# Nanobody design against a Methanosarcinales DUF3368 protein

The surface covered by the nanobody in this review is formed by helices, strands and loops of a DUF3368 domain-containing protein from Methanosarcinales. Aromatic and aliphatic side chains make up much of it, with polar groups among them. All structures here are models, and every effect on binding comes from computation rather than measurement.

Target sequence: MTIFAIDTCSLIALYYSGYLGIINKNADIVITKKIISELEDISAFTDDDGRAAEDVLRLLSGITIIETMPQSSGEEELIEVARQNKCDFIVSDDIRAIPKFKTVNSAIIFSSHLLYYMYRTGIISKEEGLVALEKMRIKRSWKENVIYIAGIQLFKSYELL

Starting nanobody (VHH): QVQLQESGGGLVQAGGSLRLSCATSTHISSLYAVAWFRQAPGKEREFVAVLIIDEGKTDYANSVKNRFTISRDNAKNTVYLQMNSLKPEDTAVYYCAATQDFGAVKHRIFYVNWGQGTQVTVSS

Modelled complex:
Amino acid sequence: MTIFAIDTCSLIALYYSGYLGIINKNADIVITKKIISELEDISAFTDDDGRAAEDVLRLLSGITIIETMPQSSGEEELIEVARQNKCDFIVSDDIRAIPKFKTVNSAIIFSSHLLYYMYRTGIISKEEGLVALEKMRIKRSWKENVIYIAGIQLFKSYELL
Amino acid sequence: QVQLQESGGGLVQAGGSLRLSCATSTHISSLYAVAWFRQAPGKEREFVAVLIIDEGKTDYANSVKNRFTISRDNAKNTVYLQMNSLKPEDTAVYYCAATQDFGAVKHRIFYVNWGQGTQVTVSS
């Protein structure tokens, strides 16, 4: 199965999409110890993100945790996972992290691109993917939803062909 | 919608060279990446080379490194694939593809604009 190494923010976004469980059943999700620690830190808060992080930790119990040398952030640990060739894709919604991931030979995508991948591989329908993107847009705290726009453009462009 | 048209394919003996062209219907600077893929009979389209437009960065599949070069001519709205030291295993239909969106530029499923393809046949 295709291996996705997913950062903390993207896991929460995919939880809000409603499809994190389906993705986990149909693809290999891998994370690092630092990403677990980041989810645990977020889950200590009583807001929506804290509840989402708590649910993500439950949904992902028993998934593969890739061992790395200790790093200061989940992002740095994902770079190391990619250096070890232990994933097919890195999933990160942090646009500022993209230049760092270009230093390793791996495919970096948004959470919305992962939903598109699930559609293209027949795991979800186009309508399910579009509904998932809308749920993410509603629940995201960002002022601009570049992740949503990138995903929508892919779904709509493929339909025309 | 970006229209893409490949040309320059043909029959060549092993060790020979070909240059493929990909004409784009829009200015190349409006694109994020242009890539070449190839498809042998019964196989999926596989990545060959990519040019990331704004950075001018190139990348290649391991099987073609140091033999193939991707380049561009902005005035002609054309991307090229120079193929040297050709081998029989390079025989395939070659496709150019373009995207306006960043992402996994080496993976075929993230490209929605494709040319019709040009056949390259390398004889021993």

Residues are numbered sequentially along each chain, not by an antibody scheme. Substitutions are always in the binder, and each variant is compared with the reference, the best design up to that point. The first reference is the starting nanobody, which the modelling cannot place reliably on the target.

## 1. Position 107

Changing histidine 107 to arginine in CDR3 is predicted to diminish binding. Arginine is longer and more consistently charged, but neither design settles on the target, so no contact accounts for the difference.

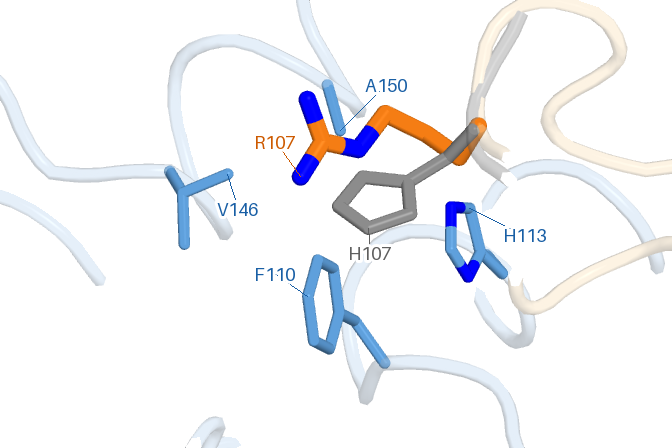
Histidine 107 to arginine, with the old binder laid onto the new pose, showing the old side chain in gray, the new one in orange, and target Phe110, His113, Val146 and Ala150 in blue. Dashes in these pictures mark polar contacts in a single prediction; the text counts only contacts that most of the models share.

## 2. Position 32

With tyrosine 32 to aspartate in CDR1, predicted binding is weaker. An aromatic ring gives way to a small acid, though without a dependable pose its surroundings are unknown.

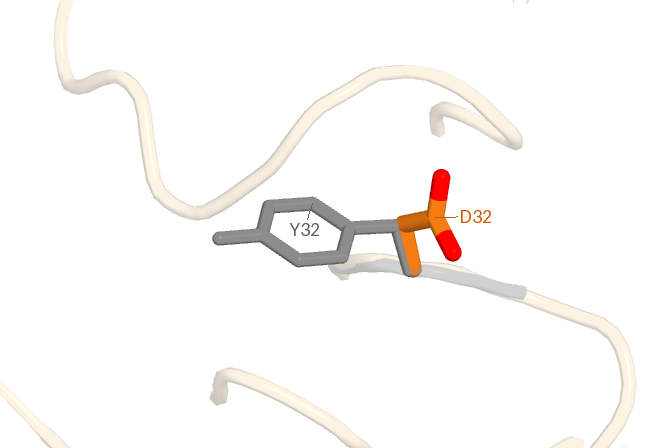
Tyrosine 32 to aspartate, with the old binder laid onto the new pose and no target residue close enough to draw.

## 3. Position 102

Phenylalanine 102 to leucine in CDR3 is predicted to diminish binding. The position stays hydrophobic but loses its flat ring. Placement remains uncertain, leaving the cause open.

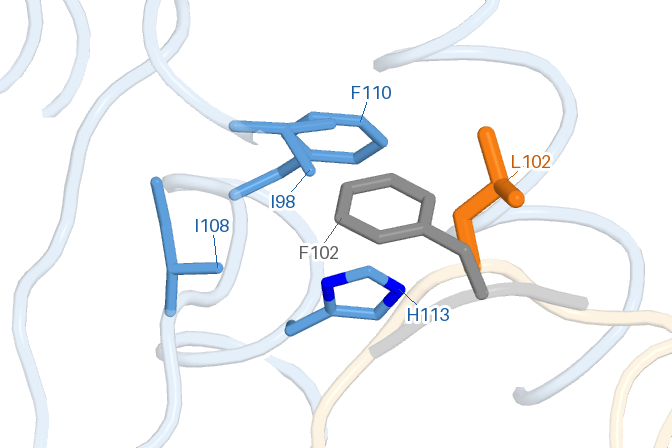
Phenylalanine 102 to leucine, with target Ile98, Ile108, Phe110 and His113.

## 4. Positions 103, 106 and 110

This variant combines glycine 103 to alanine, lysine 106 to arginine and phenylalanine 110 to leucine, and its predicted binding is weaker. The CDR3 changes are fairly conservative, yield no reliable pose and cannot be judged separately.

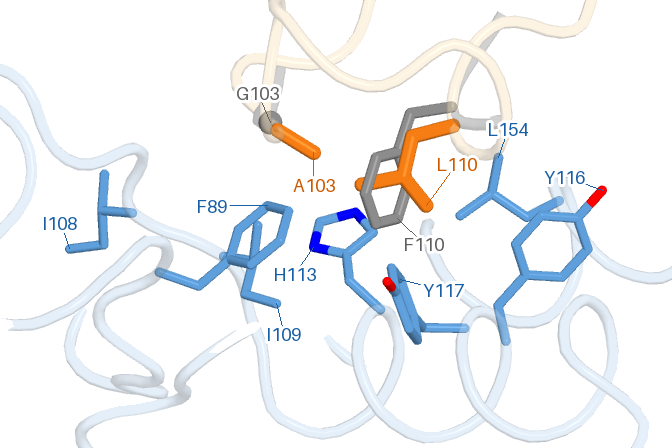
Phenylalanine 110 to leucine and glycine 103 to alanine, with target Phe89, Ile109, His113, Tyr116 and Tyr117.

## 5. Position 109

Isoleucine 109 to leucine in CDR3 weakens predicted binding. Only the branching of the side chain changes, and there are no trustworthy contacts to show why that matters.

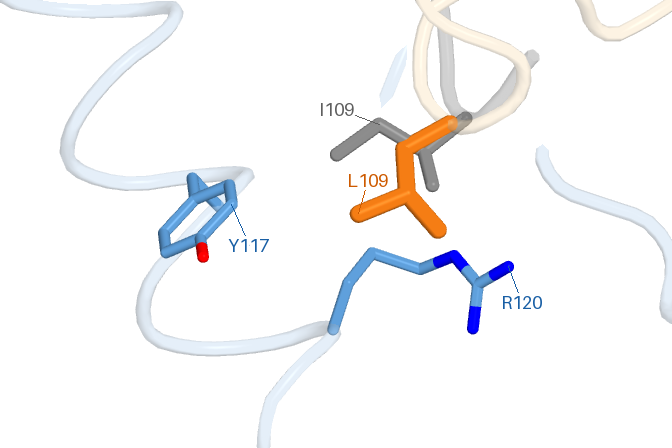
Isoleucine 109 to leucine, with target Tyr117 and Arg120.

## 6. Positions 102, 106 and 110

Together, phenylalanine 102 to tyrosine, lysine 106 to phenylalanine and phenylalanine 110 to tyrosine are predicted to diminish binding. CDR3 gains hydroxyls and a ring and loses a charge, yet still finds no definite site. The starting nanobody remains the reference.

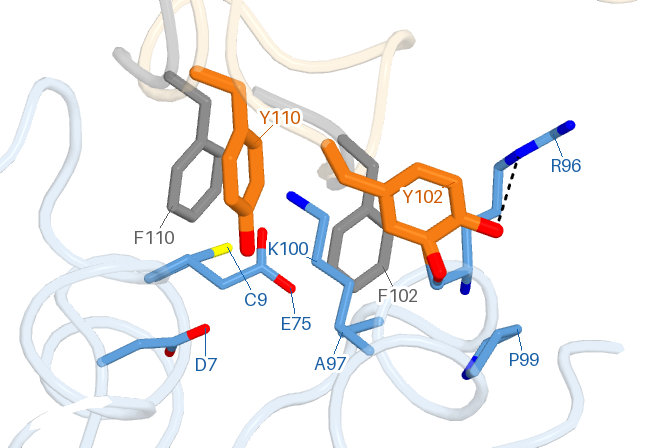
Phenylalanines 102 and 110 to tyrosine, with the old binder laid onto the new pose, near target Glu75, Arg96, Pro99 and Lys100.

## 7. Position 103

Glycine 103 to leucine is predicted to boost binding greatly. The nanobody now takes a well-defined pose, with its Leu103 against target Ile98, Ile109, Phe110 and His113. Glycine has no side chain to offer this largely nonpolar cluster, so leucine probably supplies an anchor, and it may also restrain CDR3. This variant becomes the reference.

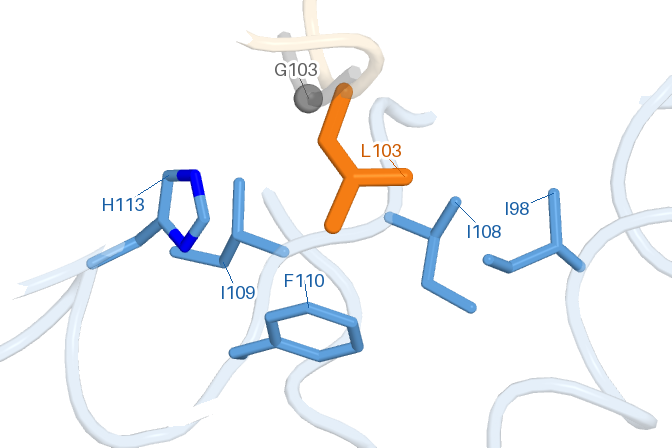
Glycine 103 to leucine, with target Ile98, Ile108, Ile109, Phe110 and His113.

## 8. Positions 103, 109 and 110

With leucine 103 to aspartate, isoleucine 109 to phenylalanine and phenylalanine 110 to arginine, predicted binding is far weaker. The defined pose disappears. In the reference, binder Leu103 occupies its nonpolar cluster, binder Ile109 lies against target Tyr117 and Arg120, and binder Phe110 meets target Phe89, Ile109, His113, Tyr116 and Tyr117. Burying charges at 103 and 110 would be costly, although any of the substitutions could contribute.

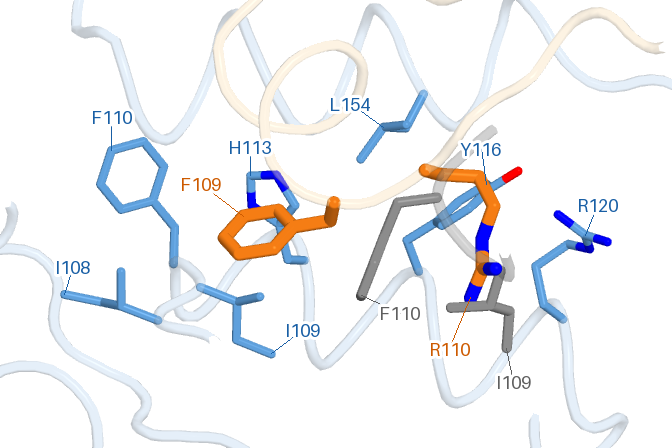
Phenylalanine 110 to arginine and isoleucine 109 to phenylalanine, with the variant laid onto the earlier pose, near target Ile109, His113, Tyr116 and Arg120.

## 9. Position 107

Histidine 107 to arginine, now alongside binder Leu103, is predicted to diminish binding sharply. The histidine rests on target Phe89 in the reference, whereas the variant has no reliable pose. A compact ring may suit that spot better than a long, charged chain, consistent with the direction of variant 1.

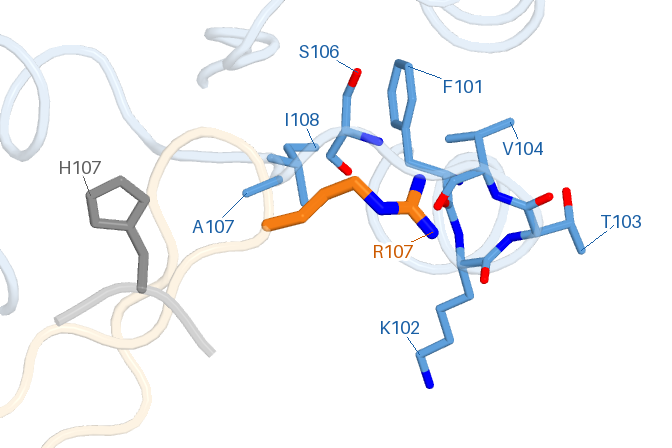
Histidine 107 to arginine, with the variant laid onto the earlier pose, near target Phe101, Val104, Ala107 and Ile108.

## 10. Position 109

For isoleucine 109 to valine, predicted binding is weaker. Valine still touches target Tyr117 and Arg120 and keeps the backbone hydrogen bond to Arg120. The unchanged partners do not explain the loss, though a side chain one carbon shorter may fill the space less well.

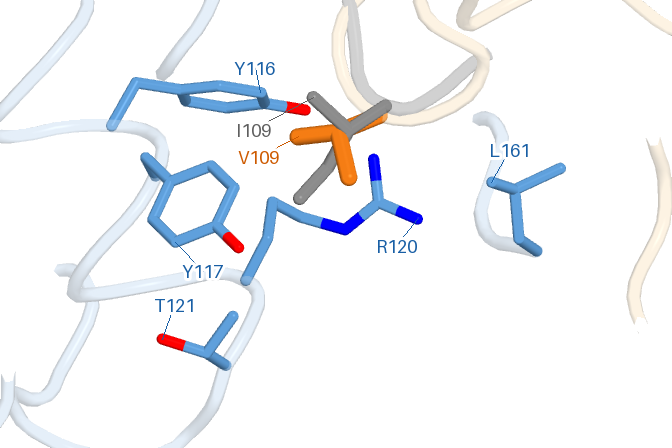
Isoleucine 109 to valine, with target Tyr116, Tyr117, Arg120 and Thr121.

## 11. Position 109

Isoleucine 109 to phenylalanine, this time alone, makes predicted binding much weaker. The ring keeps isoleucine's partners and reaches target Thr121, and the backbone hydrogen bond persists, so added contact is no guarantee of improvement. Since leucine and valine also fall short, the site seems to favor isoleucine's particular shape. This substitution may explain part of the loss in variant 8.

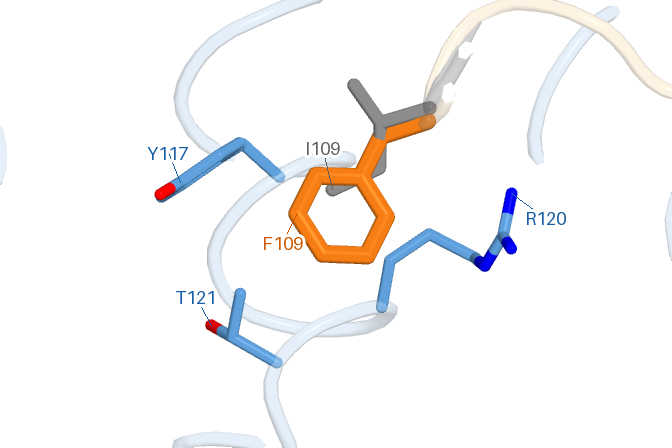
Isoleucine 109 to phenylalanine, with target Tyr117, Arg120 and Thr121.

## 12. Positions 31, 101 and 112

The combination of leucine 31 to phenylalanine, aspartate 101 to serine and valine 112 to proline is predicted to boost binding. Position 31, in CDR1, has no persistent target contact before or after. In CDR3, Ser101 keeps aspartate's hydrogen bond to target His113, without the charge or the accompanying packing. Binder Pro112 touches target Leu154 and Ser157, where valine touched Ser157 and Tyr158, and binder Gln100 gains contact with target Gln153.

Proline may stiffen the loop, and serine may be easier to bury than aspartate, but neither effect is isolated. All three substitutions enter the reference.

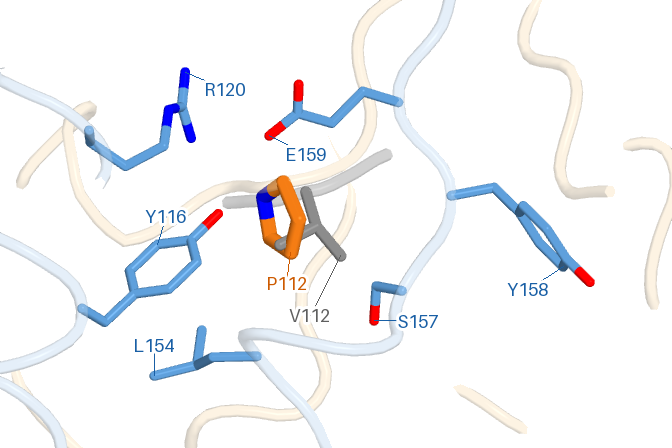
Valine 112 to proline, with target Leu154, Ser157 and Tyr158.

## 13. Position 103

Leucine 103 to phenylalanine is predicted to diminish binding severely. Leucine's seat among target Ile98, Ile109, Phe110 and His113 is lost, along with any dependable pose. Hydrophobicity alone appears insufficient: the rigid ring is probably too large or the wrong shape.

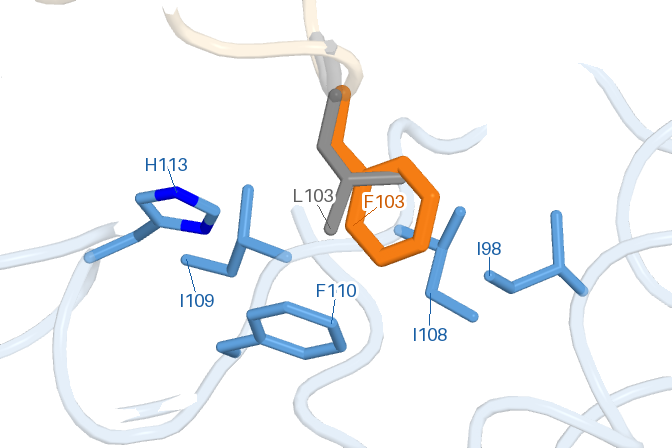
Leucine 103 to phenylalanine, with target Ile98, Ile108, Ile109, Phe110 and His113.

## 14. Position 113

Asparagine 113 to glutamine, at the end of CDR3, leaves predicted binding essentially unchanged. The longer amide trades packing on target Tyr158 for a hydrogen bond to the backbone of target Ser157, apparently an even exchange. The reference keeps asparagine.

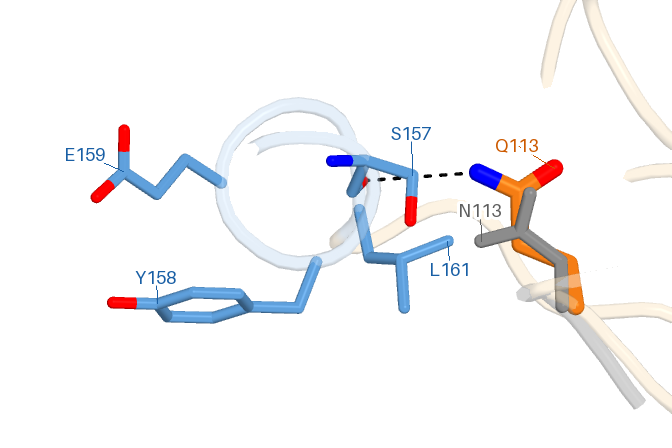
Asparagine 113 to glutamine, with target Ser157, Tyr158, Glu159 and Leu161.

## 15. Positions 99, 110 and 113

Threonine 99 to leucine, phenylalanine 110 to glutamate and asparagine 113 to serine together make predicted binding far weaker. The variant cannot be placed reliably. In the reference, binder Thr99 only grazes target Leu154 and binder Asn113 touches target Tyr158, while binder Phe110 sits in a broad aromatic patch. Putting an acid there is the likeliest cause, though it is not tested alone.

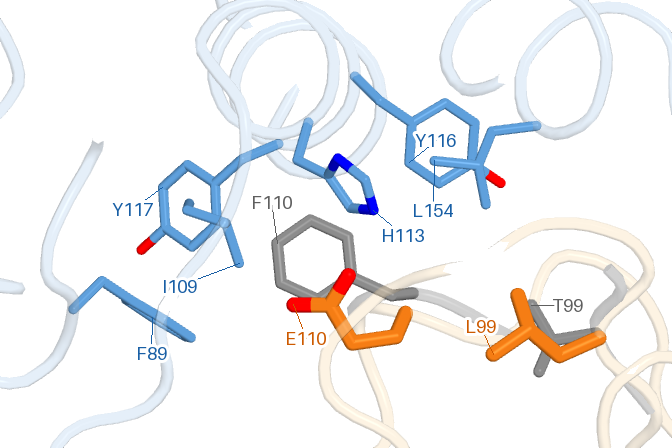
Phenylalanine 110 to glutamate and threonine 99 to leucine, with the variant laid onto the earlier pose, near target Phe89, His113, Tyr116, Tyr117 and Leu154.

## 16. Position 113

With asparagine 113 to phenylalanine, predicted binding is stronger. The ring keeps the contact with target Tyr158 and extends to target Ser157 and Leu161. Binder Phe31, Gln100 and framework residue Val2 also come to touch that leucine. The ring plausibly completes a nonpolar cluster around the target's C-terminus, which the amides of asparagine and glutamine do not. This variant becomes the reference.

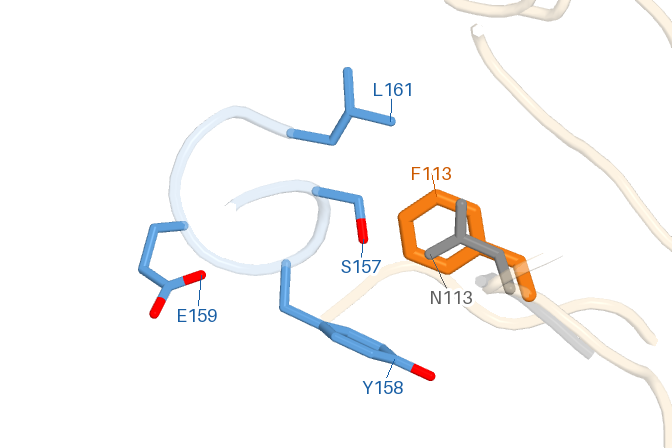
Asparagine 113 to phenylalanine, with target Ser157, Tyr158, Glu159 and Leu161.

## 17. Positions 109, 111 and 113

Combining isoleucine 109 to valine, tyrosine 111 to tryptophan and phenylalanine 113 to methionine is predicted to diminish binding greatly. No defined pose remains. In the reference, the backbones of binder Ile109 and Tyr111 both hydrogen-bond to target Arg120. Valine alone is already unfavorable in variant 10, tryptophan might disturb those bonds, and methionine removes the ring beside target Leu161. Their shares are unresolved.

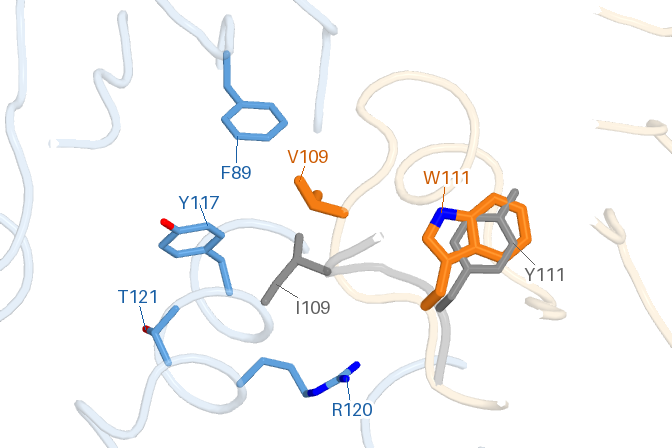
Isoleucine 109 to valine and tyrosine 111 to tryptophan, with the variant laid onto the earlier pose, near target Phe89, Tyr117, Arg120 and Thr121.

## 18. Positions 31, 110 and 113

For phenylalanine 31 to methionine, phenylalanine 110 to tryptophan and phenylalanine 113 to leucine, predicted binding is much weaker. Binder Met31 only brushes target Tyr158, binder Leu113 retains just that tyrosine, and both positions lose target Leu161, as does binder Gln100. Binder Trp110 keeps phenylalanine's partners, but neighboring binder Ile109 gains target Phe89 while losing its packing and hydrogen bond with target Arg120. The larger ring may displace the loop while the C-terminal cluster loosens, though neither effect is isolated.

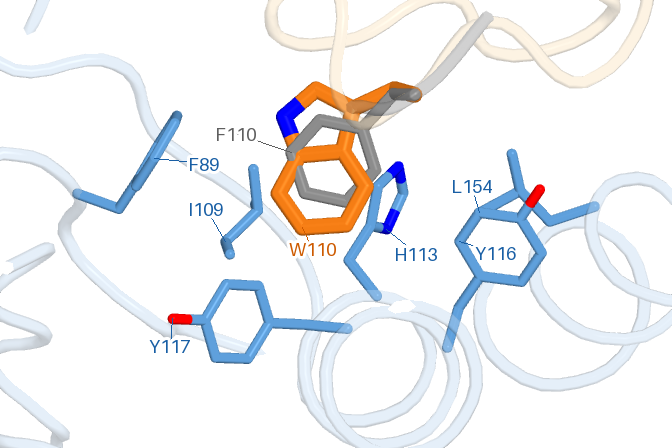
Phenylalanine 110 to tryptophan, with target Phe89, Ile109, His113, Tyr116, Tyr117 and Leu154.

## The best design and what the target wants

Variant 16 is the best overall, with a confidently modelled interface and far stronger predicted binding than the start. It carries the binder residues Phe31, Ser101, Leu103, Pro112 and Phe113.

Final sequence: QVQLQESGGGLVQAGGSLRLSCATSTHISSFYAVAWFRQAPGKEREFVAVLIIDEGKTDYANSVKNRFTISRDNAKNTVYLQMNSLKPEDTAVYYCAATQSFLAVKHRIFYPFWGQGTQVTVSS

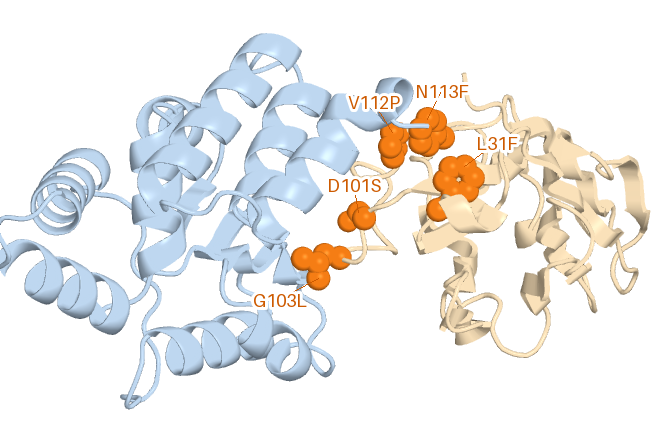
The whole final complex, with the target pale blue, the binder pale orange and side chains that differ from the start as orange spheres.

The predictions favor a largely hydrophobic CDR3 whose side chains closely match their sites. Binder position 103 wants a medium, branched aliphatic residue, leucine, against target Ile98, Ile108, Ile109, Phe110 and His113. Position 109 favors isoleucine beside target Tyr117 and Arg120, and position 107 favors histidine over arginine beside target Phe89. At 113, an aromatic ring reaches target Tyr158 and Leu161, with binder Val2, Phe31 and Gln100 also enclosing the leucine.

Binder Phe110 spans the aromatic patch around target Tyr116 and Tyr117 and appears worth keeping, although it is only ever replaced in combination. Binder Phe102 adds packing on target Phe110 and Val146. Modelled hydrogen bonds run from binder Ser101 to target His113, from the binder backbone at 109 and 111 to target Arg120, and from the backbone of binder Pro112 to target Tyr158. Phe31, Ser101 and Pro112 are supported only as a set.

The predictions argue against phenylalanine at binder positions 103 or 109, shortening the side chain at 109, and arginine at 107. Less directly, they also discourage charges at 103 or 110 and any change that pulls the loop away from target Arg120 or Leu161.